Minibinder mutations against Nosema bombycis ubiquitin-related modifier 1

An aspartate on a loop, next to a patch of leucine and isoleucine side chains, marked the site on ubiquitin-related modifier 1 from Nosema bombycis that this 88-residue minibinder addressed. All structures and binding effects described here were computed, not measured.

Target sequence: MLVKFSGASNEELNRTPLVLPNSFKKIKDLFEFLSKEHPETRESFLEVDGRVKDGTLVIVDDQDWELLGSEEYELKGEDIILISSLHGG

Starting binder: DLFLFNVSREEIRRFLRRLIRRFAGTRLGGKVSRILEFFIEEVREADREEIRDYLLRAMRTVYFMFPFHGDFEAARELLRMFREFARR

Co-folded model of the target and the binder:
């Protein structure tokens, strides 16, 4: 799966998709992993516990995750986009 | 059955910015602008063969938000503007 970021103050995160295995059951499990193993995501996107920061958009294969049930959505190998409400530039 | 095979990168980016302006000040305008700015940047970096796909993905992503939030007027306006753009 690819995870892309937009609006991070860290421009490397904005430019470089993360390539991850399709081994996460729910999208919240992915975000807990990202917050722990990729702490650079914590500035603009994720809380320490993996909750998505207020105002962050989560797009799952061209659908806002709200349409899919948000944190409890069961992943099916989709690509993920996180868009921060904060601008680093 | 798409009418977009000759569209340029700059035309797509201009169209997406026009959509941002059209929905500015609406309830979902903030979400629309943030999603479309992501795709405007993706189109800037994309290969020639990918730019149409990014346009279609941008349209799909924004479109489904409107009926989910009950804004059927915005959904119709989006489709009207897309058809007008694609007809050229």
């Amino acid at each position: 799966m690819l995870v892309k970021f937009s609006g991070a103050s860290n421009e490397e995160l904005n430019r470089t998709p993360l390539v991850l295995p399709n081994s996460f059951k729910k999208i919240k499990d992915l975000f807990e992993f990202l917050s722990k193993e990729h702490p650079e995501t914590r500035e603009s996107f994720l809380e320490v516990d993996g909750r998505v920061k207020d105002g962050t958009l989560v797009i799952v294969d061209d659908q806002d995750w709200e349409l899919l049930g948000s944190e409890e959505y069961e992943l099916k190998g989709e690509d993920i986009i996180l868009i921060s409400s904060l601008h680093g530039g | 059955d798409l009418f977009l095979f000759n569209v340029s990168r700059e035309e797509i980016r201009r169209f997406l910015r026009r959509l941002i302006r059209r929905f500015a000040g609406t309830r979902l305008g903030g979400k629309v602008s943030r999603i479309l700015e992501f795709f405007i940047e993706e189109v800037r970096e994309a290969d020639r063969e990918e730019i149409r796909d990014y346009l279609l993905r941008a349209m799909r992503t924004v479109y489904f938000m409107f009926p989910f939030h009950g804004d059927f007027e915005a959904a119709r306006e989006l489709l009207r503007m897309f058809r007008e753009f694609a007809r050229r």

The binder's second helix lay against the target's strands, including L57, I59, I81 and I83. Its third helix reached the target's loop aspartate, D62, and the helical residues E66 and L67. Each mutant was built on the current lead, initially the starting binder, and compared with it. All mutations were in the binder.

1. F38E replaced a helix 2 phenylalanine that had rested on target S6, I81 and I83. The modelled interface deteriorated severely, and the mutation was discarded. No reliable binding pose emerged, so the glutamate's contacts could not be read. A carboxylate against two isoleucines would probably lose its surrounding water without finding a partner, while giving up the nonpolar surface of the ring.

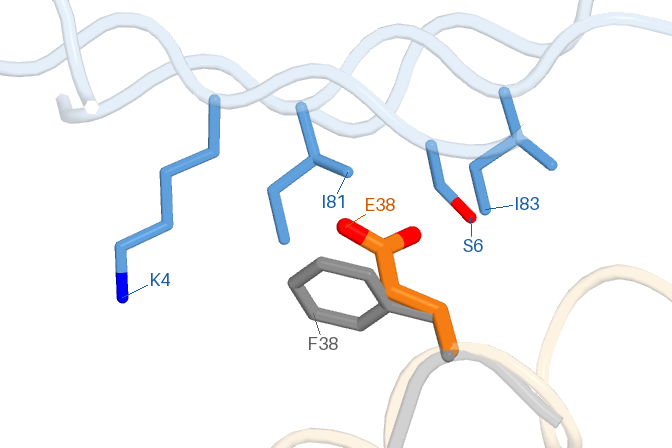
F38E overlaid on the earlier design's pose, with the old side chain in gray, the new one in orange and target K4, S6, I81 and I83 in blue. Each close-up shows one of several predicted models, with close polar atoms joined by dashes; the discussion ignores those that don't recur across predictions.

2. F68Y added a hydroxyl to the helix 3 ring that lay against target E66 and L67. Predicted binding was essentially unchanged, and the lead kept F68. The tyrosine preserved that packing and formed a hydrogen bond to the backbone of E66. The new bond may only have repaid the cost of taking the hydroxyl out of water.

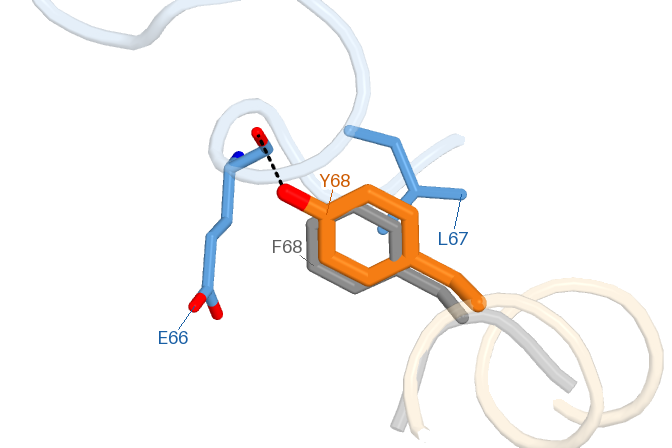
F68Y beside target E66 and L67.

3. F68M exchanged the same ring, with its contacts to target E66 and L67, for a flexible nonpolar chain. This was predicted to diminish binding sharply and was dropped. Methionine still touched both residues, and binder F38 gained a contact with target K4, so the contacts alone did not explain the loss. A flat, rigid ring may have fitted this surface better.

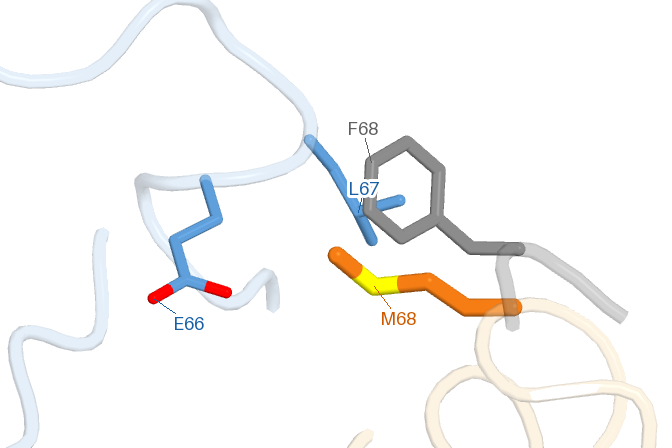
F68M with target E66 and L67.

4. T61K changed a helix 3 threonine that packed against target I59 and D62 and hydrogen-bonded to the D62 backbone. Predicted binding was greatly reduced, so T61 stayed. The mutant could not be placed on the target with confidence. Although a lysine near an aspartate might look attractive, the long chain probably did not fit the threonine's space and could not reproduce its short-range hydrogen bond.

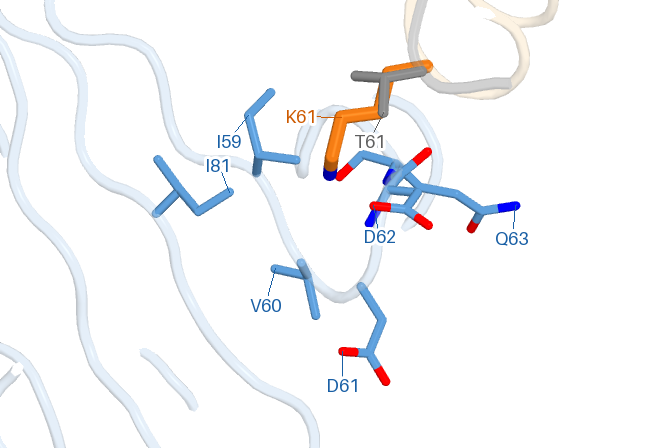
T61K overlaid on the earlier design's pose, near target I59, D61, D62, Q63 and I81.

5. F38W enlarged the ring that sat on target S6, I81 and I83. The modelled interface deteriorated, and the lead was retained. Of those partners, tryptophan kept only I81. Binder E42 also lost its salt bridge to target K4, while binder H69 gained a hydrogen bond to target E66. The indole was probably too bulky to settle where the smaller ring had been, shifting nearby contacts.

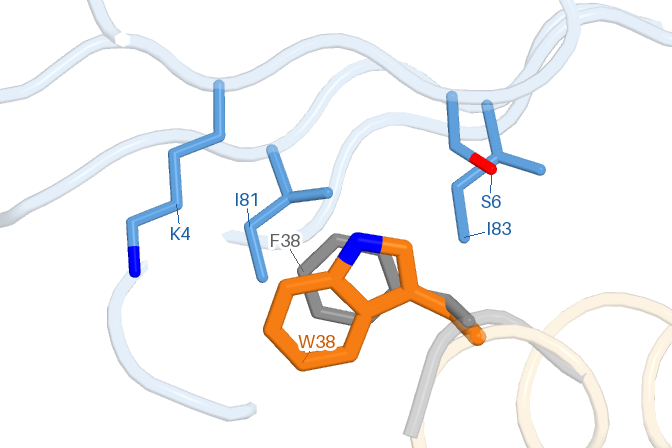
F38W among target K4, S6, I81 and I83.

6. K31N+R60N altered two basic residues. K31 had lain along target L57 and formed salt bridges with D64 and E66, whereas R60 only grazed target D62 and Q63. The pair was predicted to diminish binding and was not kept. N31 still touched L57 but lacked the salt bridges, and N60 packed against D62 and hydrogen-bonded to it. Elsewhere, binder R57 lost its salt bridge to D62, binder T61 its packing on D62, and binder I35 its contact with target I59. New contacts ran from binder F38 to target K4 and from binder R57 to the backbone of target D61. Removing positive charge opposite an acidic surface was a plausible cause, though the two mutations could not be separated.

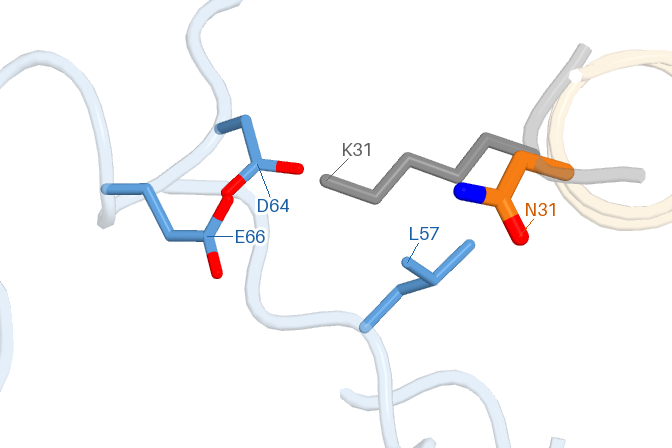
K31N facing target L57, D64 and E66.

7. H69E put an acid in place of a helix 3 histidine that only brushed target E66. Predicted binding was reduced, and H69 remained. The glutamate made no lasting contact with the target, and the neighboring binder F68 lost its packing against E66. Repulsion between the two carboxylates may have pushed this end of the helix away.

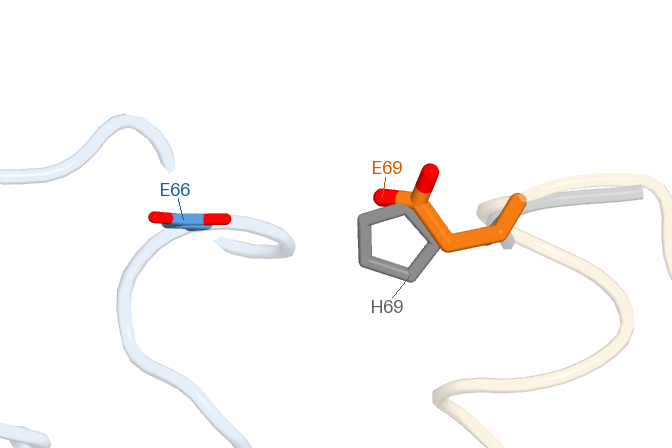
H69E near target E66.

8. I35V+F39H changed two helix 2 residues. I35 had packed against target L57 and I59, while F39 had only a marginal contact with target D62. The modelled interface deteriorated markedly, and neither mutation was carried forward. V35 only just reached L57, I59 and I83, and H39 had no stable target contact. Shortening the isoleucine probably loosened the hydrophobic packing, but the loss of the phenylalanine could also have contributed.

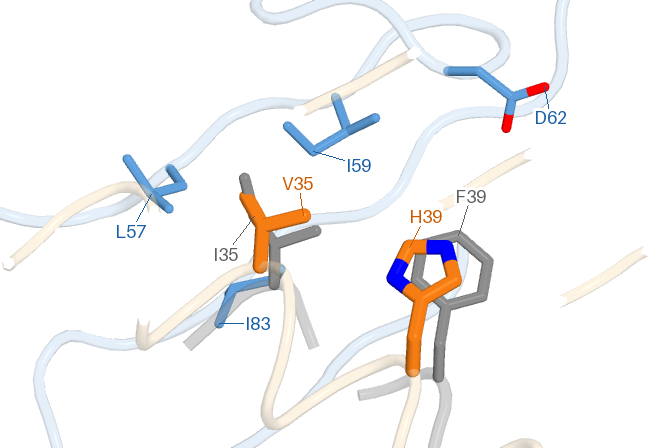
I35V+F39H with target L57, I59, D62 and I83.

9. G30R gave a side chain to a helix 2 glycine that had no consistent contact with the target. The mutation was predicted to boost binding, and this mutant became the current lead. The arginine made no consistent contact either, so the explanation was probably indirect. Replacing glycine could have steadied the helix just before binder K31, and the added positive charge could have suited the acidic target surface at a distance.

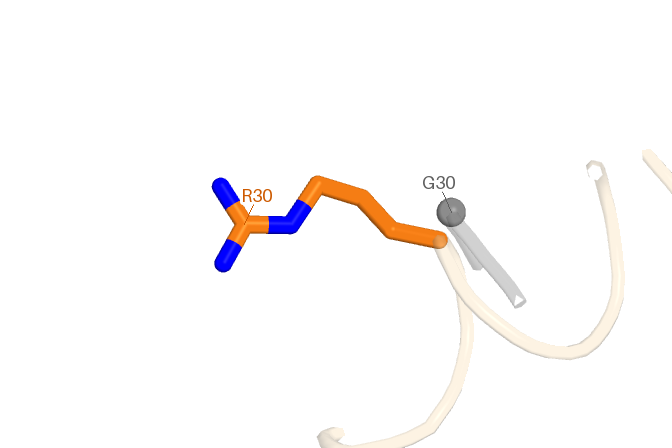
G30R, with no target residue close enough to be drawn.

10. R34A+F38M changed two residues facing the target's strands. R34 had hydrogen-bonded to the backbone of target G55, I83 and S84 and packed against L57 and S85, while F38 covered target S6, I81 and I83. Predicted binding was much reduced, leaving the G30R design as the lead. A34 made only faint contact with L57, I83 and S85, whereas M38 kept the phenylalanine's partners. The space and hydrogen bonds lost at position 34 offered a likely explanation, although neither mutation was tried alone.

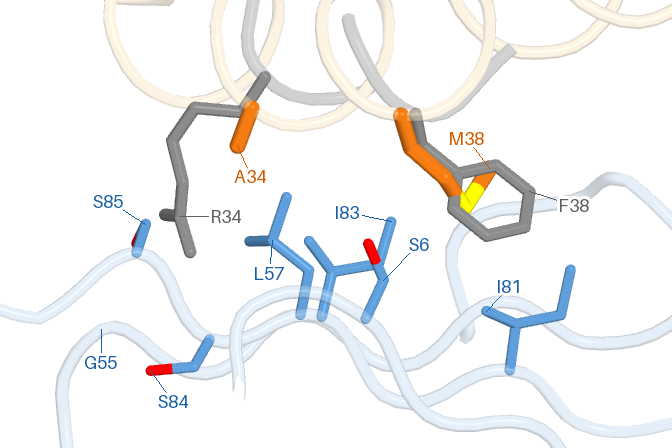
R34A+F38M against target S6, G55, L57, I81, I83, S84 and S85.

11. R14S shortened a helix 1 arginine that did not engage the target. Predicted binding stayed about the same, and the mutation was not adopted. The serine was likewise out of contact, consistent with a position that had little part in the interface.

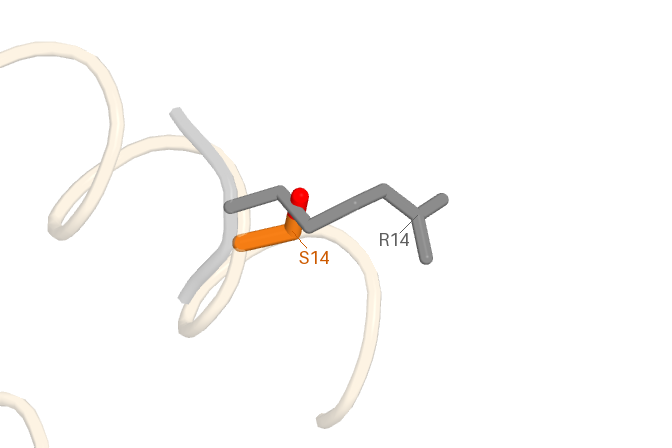
R14S, with no target residue within drawing range.

12. K31P+F68K replaced both the lysine that met target L57, D64 and E66 and the ring that met target E66 and L67. The combination was predicted to diminish binding drastically and was set aside. It yielded no trustworthy pose. Proline could have distorted helix 2 as well as removing the salt bridges, and lysine lacked the aromatic face of F68. Either change might have been enough.

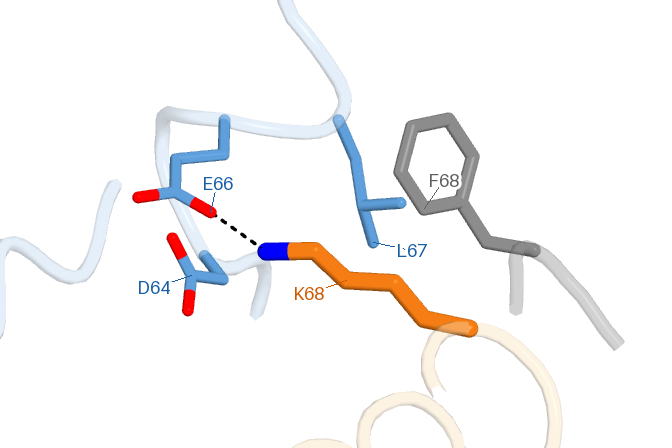
F68K near target D64, E66 and L67.

13. R34M+F38Y changed the arginine that bonded to the backbone of target G55, I83 and S84 and lay on L57 and S85, together with the ring on target S6, I81 and I83. The modelled interface improved, and both mutations joined G30R in the current lead. M34 packed against L57, I83, S84 and S85 without the arginine's hydrogen bonds, and Y38 kept the contacts of the phenylalanine. Those bonds were therefore dispensable in this combination. Methionine may have covered the partly nonpolar surface without the cost of burying a charge, while tyrosine preserved the ring's shape, but the gain could not be assigned to either alone.

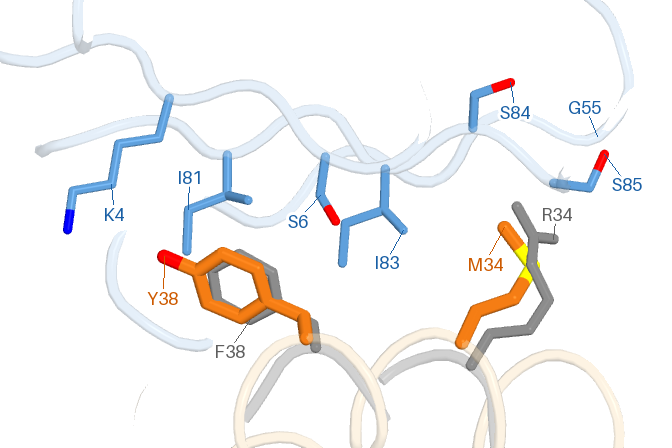
R34M+F38Y with target K4, S6, G55, I81, I83, S84 and S85.

14. F85E introduced a charge on the binder's helix 4, where the phenylalanine had no regular target contact. The modelled interface was about as good as before, and the lead kept F85. The glutamate also stayed clear of the target, which probably explained why the substitution that was so costly at position 38 was tolerated here.

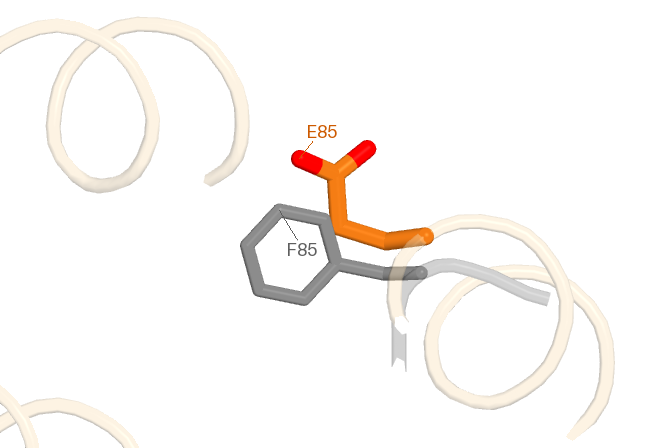
F85E, with no target residue near enough to show.

15. F68G removed the side chain that packed against target E66 and L67. Predicted binding was reduced, so F68 was retained. Glycine kept only a trace of contact with L67, which supported the inference that the ring supplied useful packing. The contacts did not explain why methionine had cost more in the earlier lead.

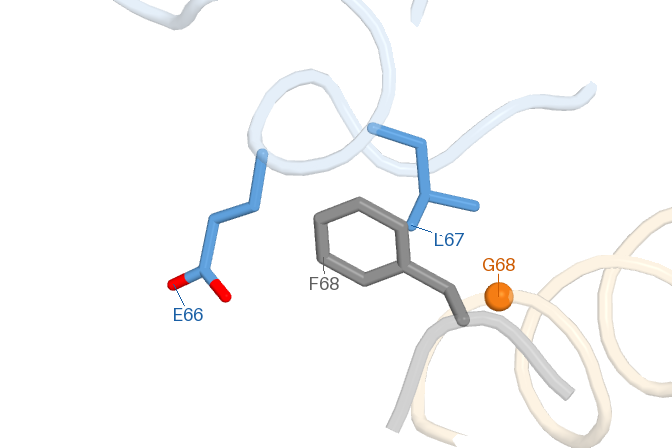
F68G opposite target E66 and L67.

16. I35M swapped the branched side chain on target L57 and I59 for an unbranched one. The modelled interface deteriorated, and the mutation was rejected. Methionine touched both residues and also reached target D64, so the extra contact brought no net benefit. The more rigid isoleucine probably matched this hydrophobic spot more closely.

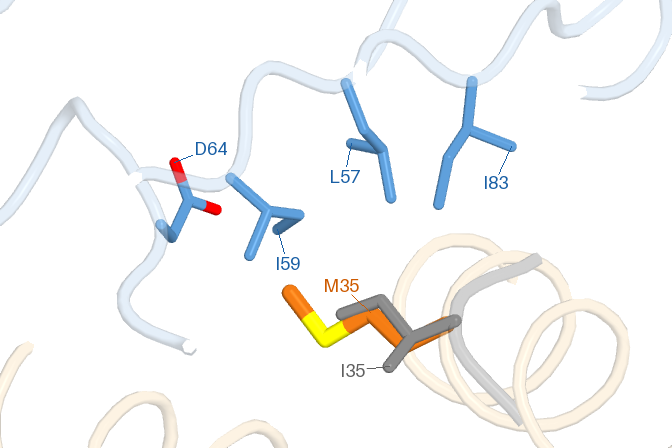
I35M beside target L57, I59, D64 and I83.

17. R14S+S33R combined the earlier helix 1 mutation with one in helix 2, at positions that both lacked persistent target contacts. Predicted binding was effectively unchanged, and neither was kept. S14 remained out of contact, R33 skimmed the target's terminal G89, and binder R30 gained a hydrogen bond to the backbone of target G55. These peripheral contacts may have been too exposed to water to add much.

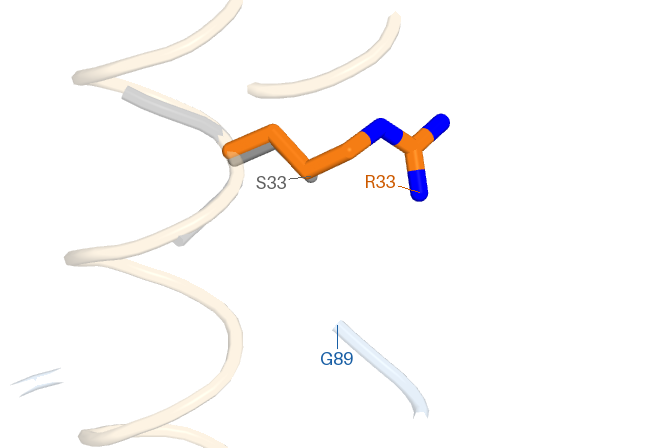
S33R near target G89.

18. F64G removed a helix 3 ring that had only lightly touched target L67. Predicted binding showed no clear change, and the lead kept F64. Glycine had a similarly slight contact with L67, suggesting that this ring, unlike F68, contributed little to the interface.

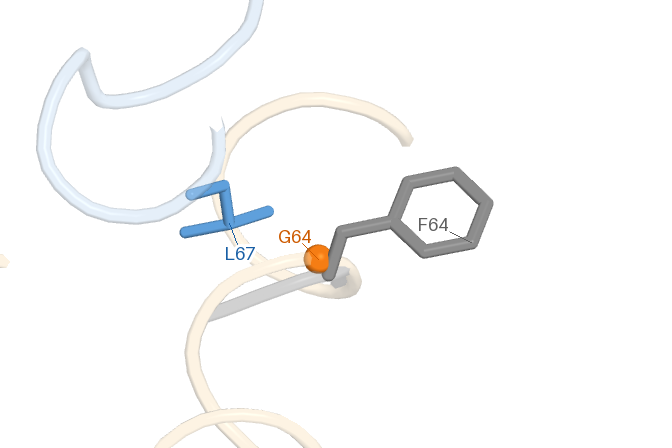
F64G near target L67.

The best design overall was the lead from mutant 13, carrying G30R+R34M+F38Y. Its predicted binding was greatly improved over the starting binder, and its interface was modelled with confidence.

Final binder: DLFLFNVSREEIRRFLRRLIRRFAGTRLGRKVSMILEYFIEEVREADREEIRDYLLRAMRTVYFMFPFHGDFEAARELLRMFREFARR

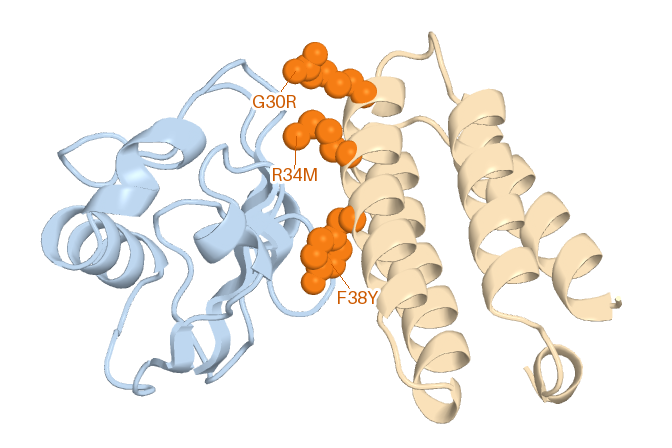
The final complex, with the target in pale blue, the binder in pale orange and the side chains that differ from the start as orange spheres.

For this target, the predictions favored well-fitted packing from helix 2 onto the hydrophobic strands. That meant isoleucine at binder position 35 against target L57 and I59, and a six-membered aromatic ring at 38 against target S6, I81 and I83. Position 34 appeared to need a long side chain, and methionine there with tyrosine at 38 was the best pairing tried. On helix 3, the predictions favored keeping threonine at 61 against target I59 and D62, and phenylalanine or tyrosine at 68 against target E66 and L67.

Complementary charges surrounded this packing in the final model: binder K31 paired with target D64 and E66, binder R57 and R60 with target D62, and binder E42 with target K4. Arginine was preferred to glycine at binder position 30, despite making no steady contact. The predictions argued against acids at 38 or 69, tryptophan at 38, methionine at 35, lysine at 61 and any non-aromatic residue tried at 68. Combinations that removed K31 or shortened residue 34 or 35 also fared poorly, whereas the changes tried at 14, 33, 64 and 85 made little predicted difference.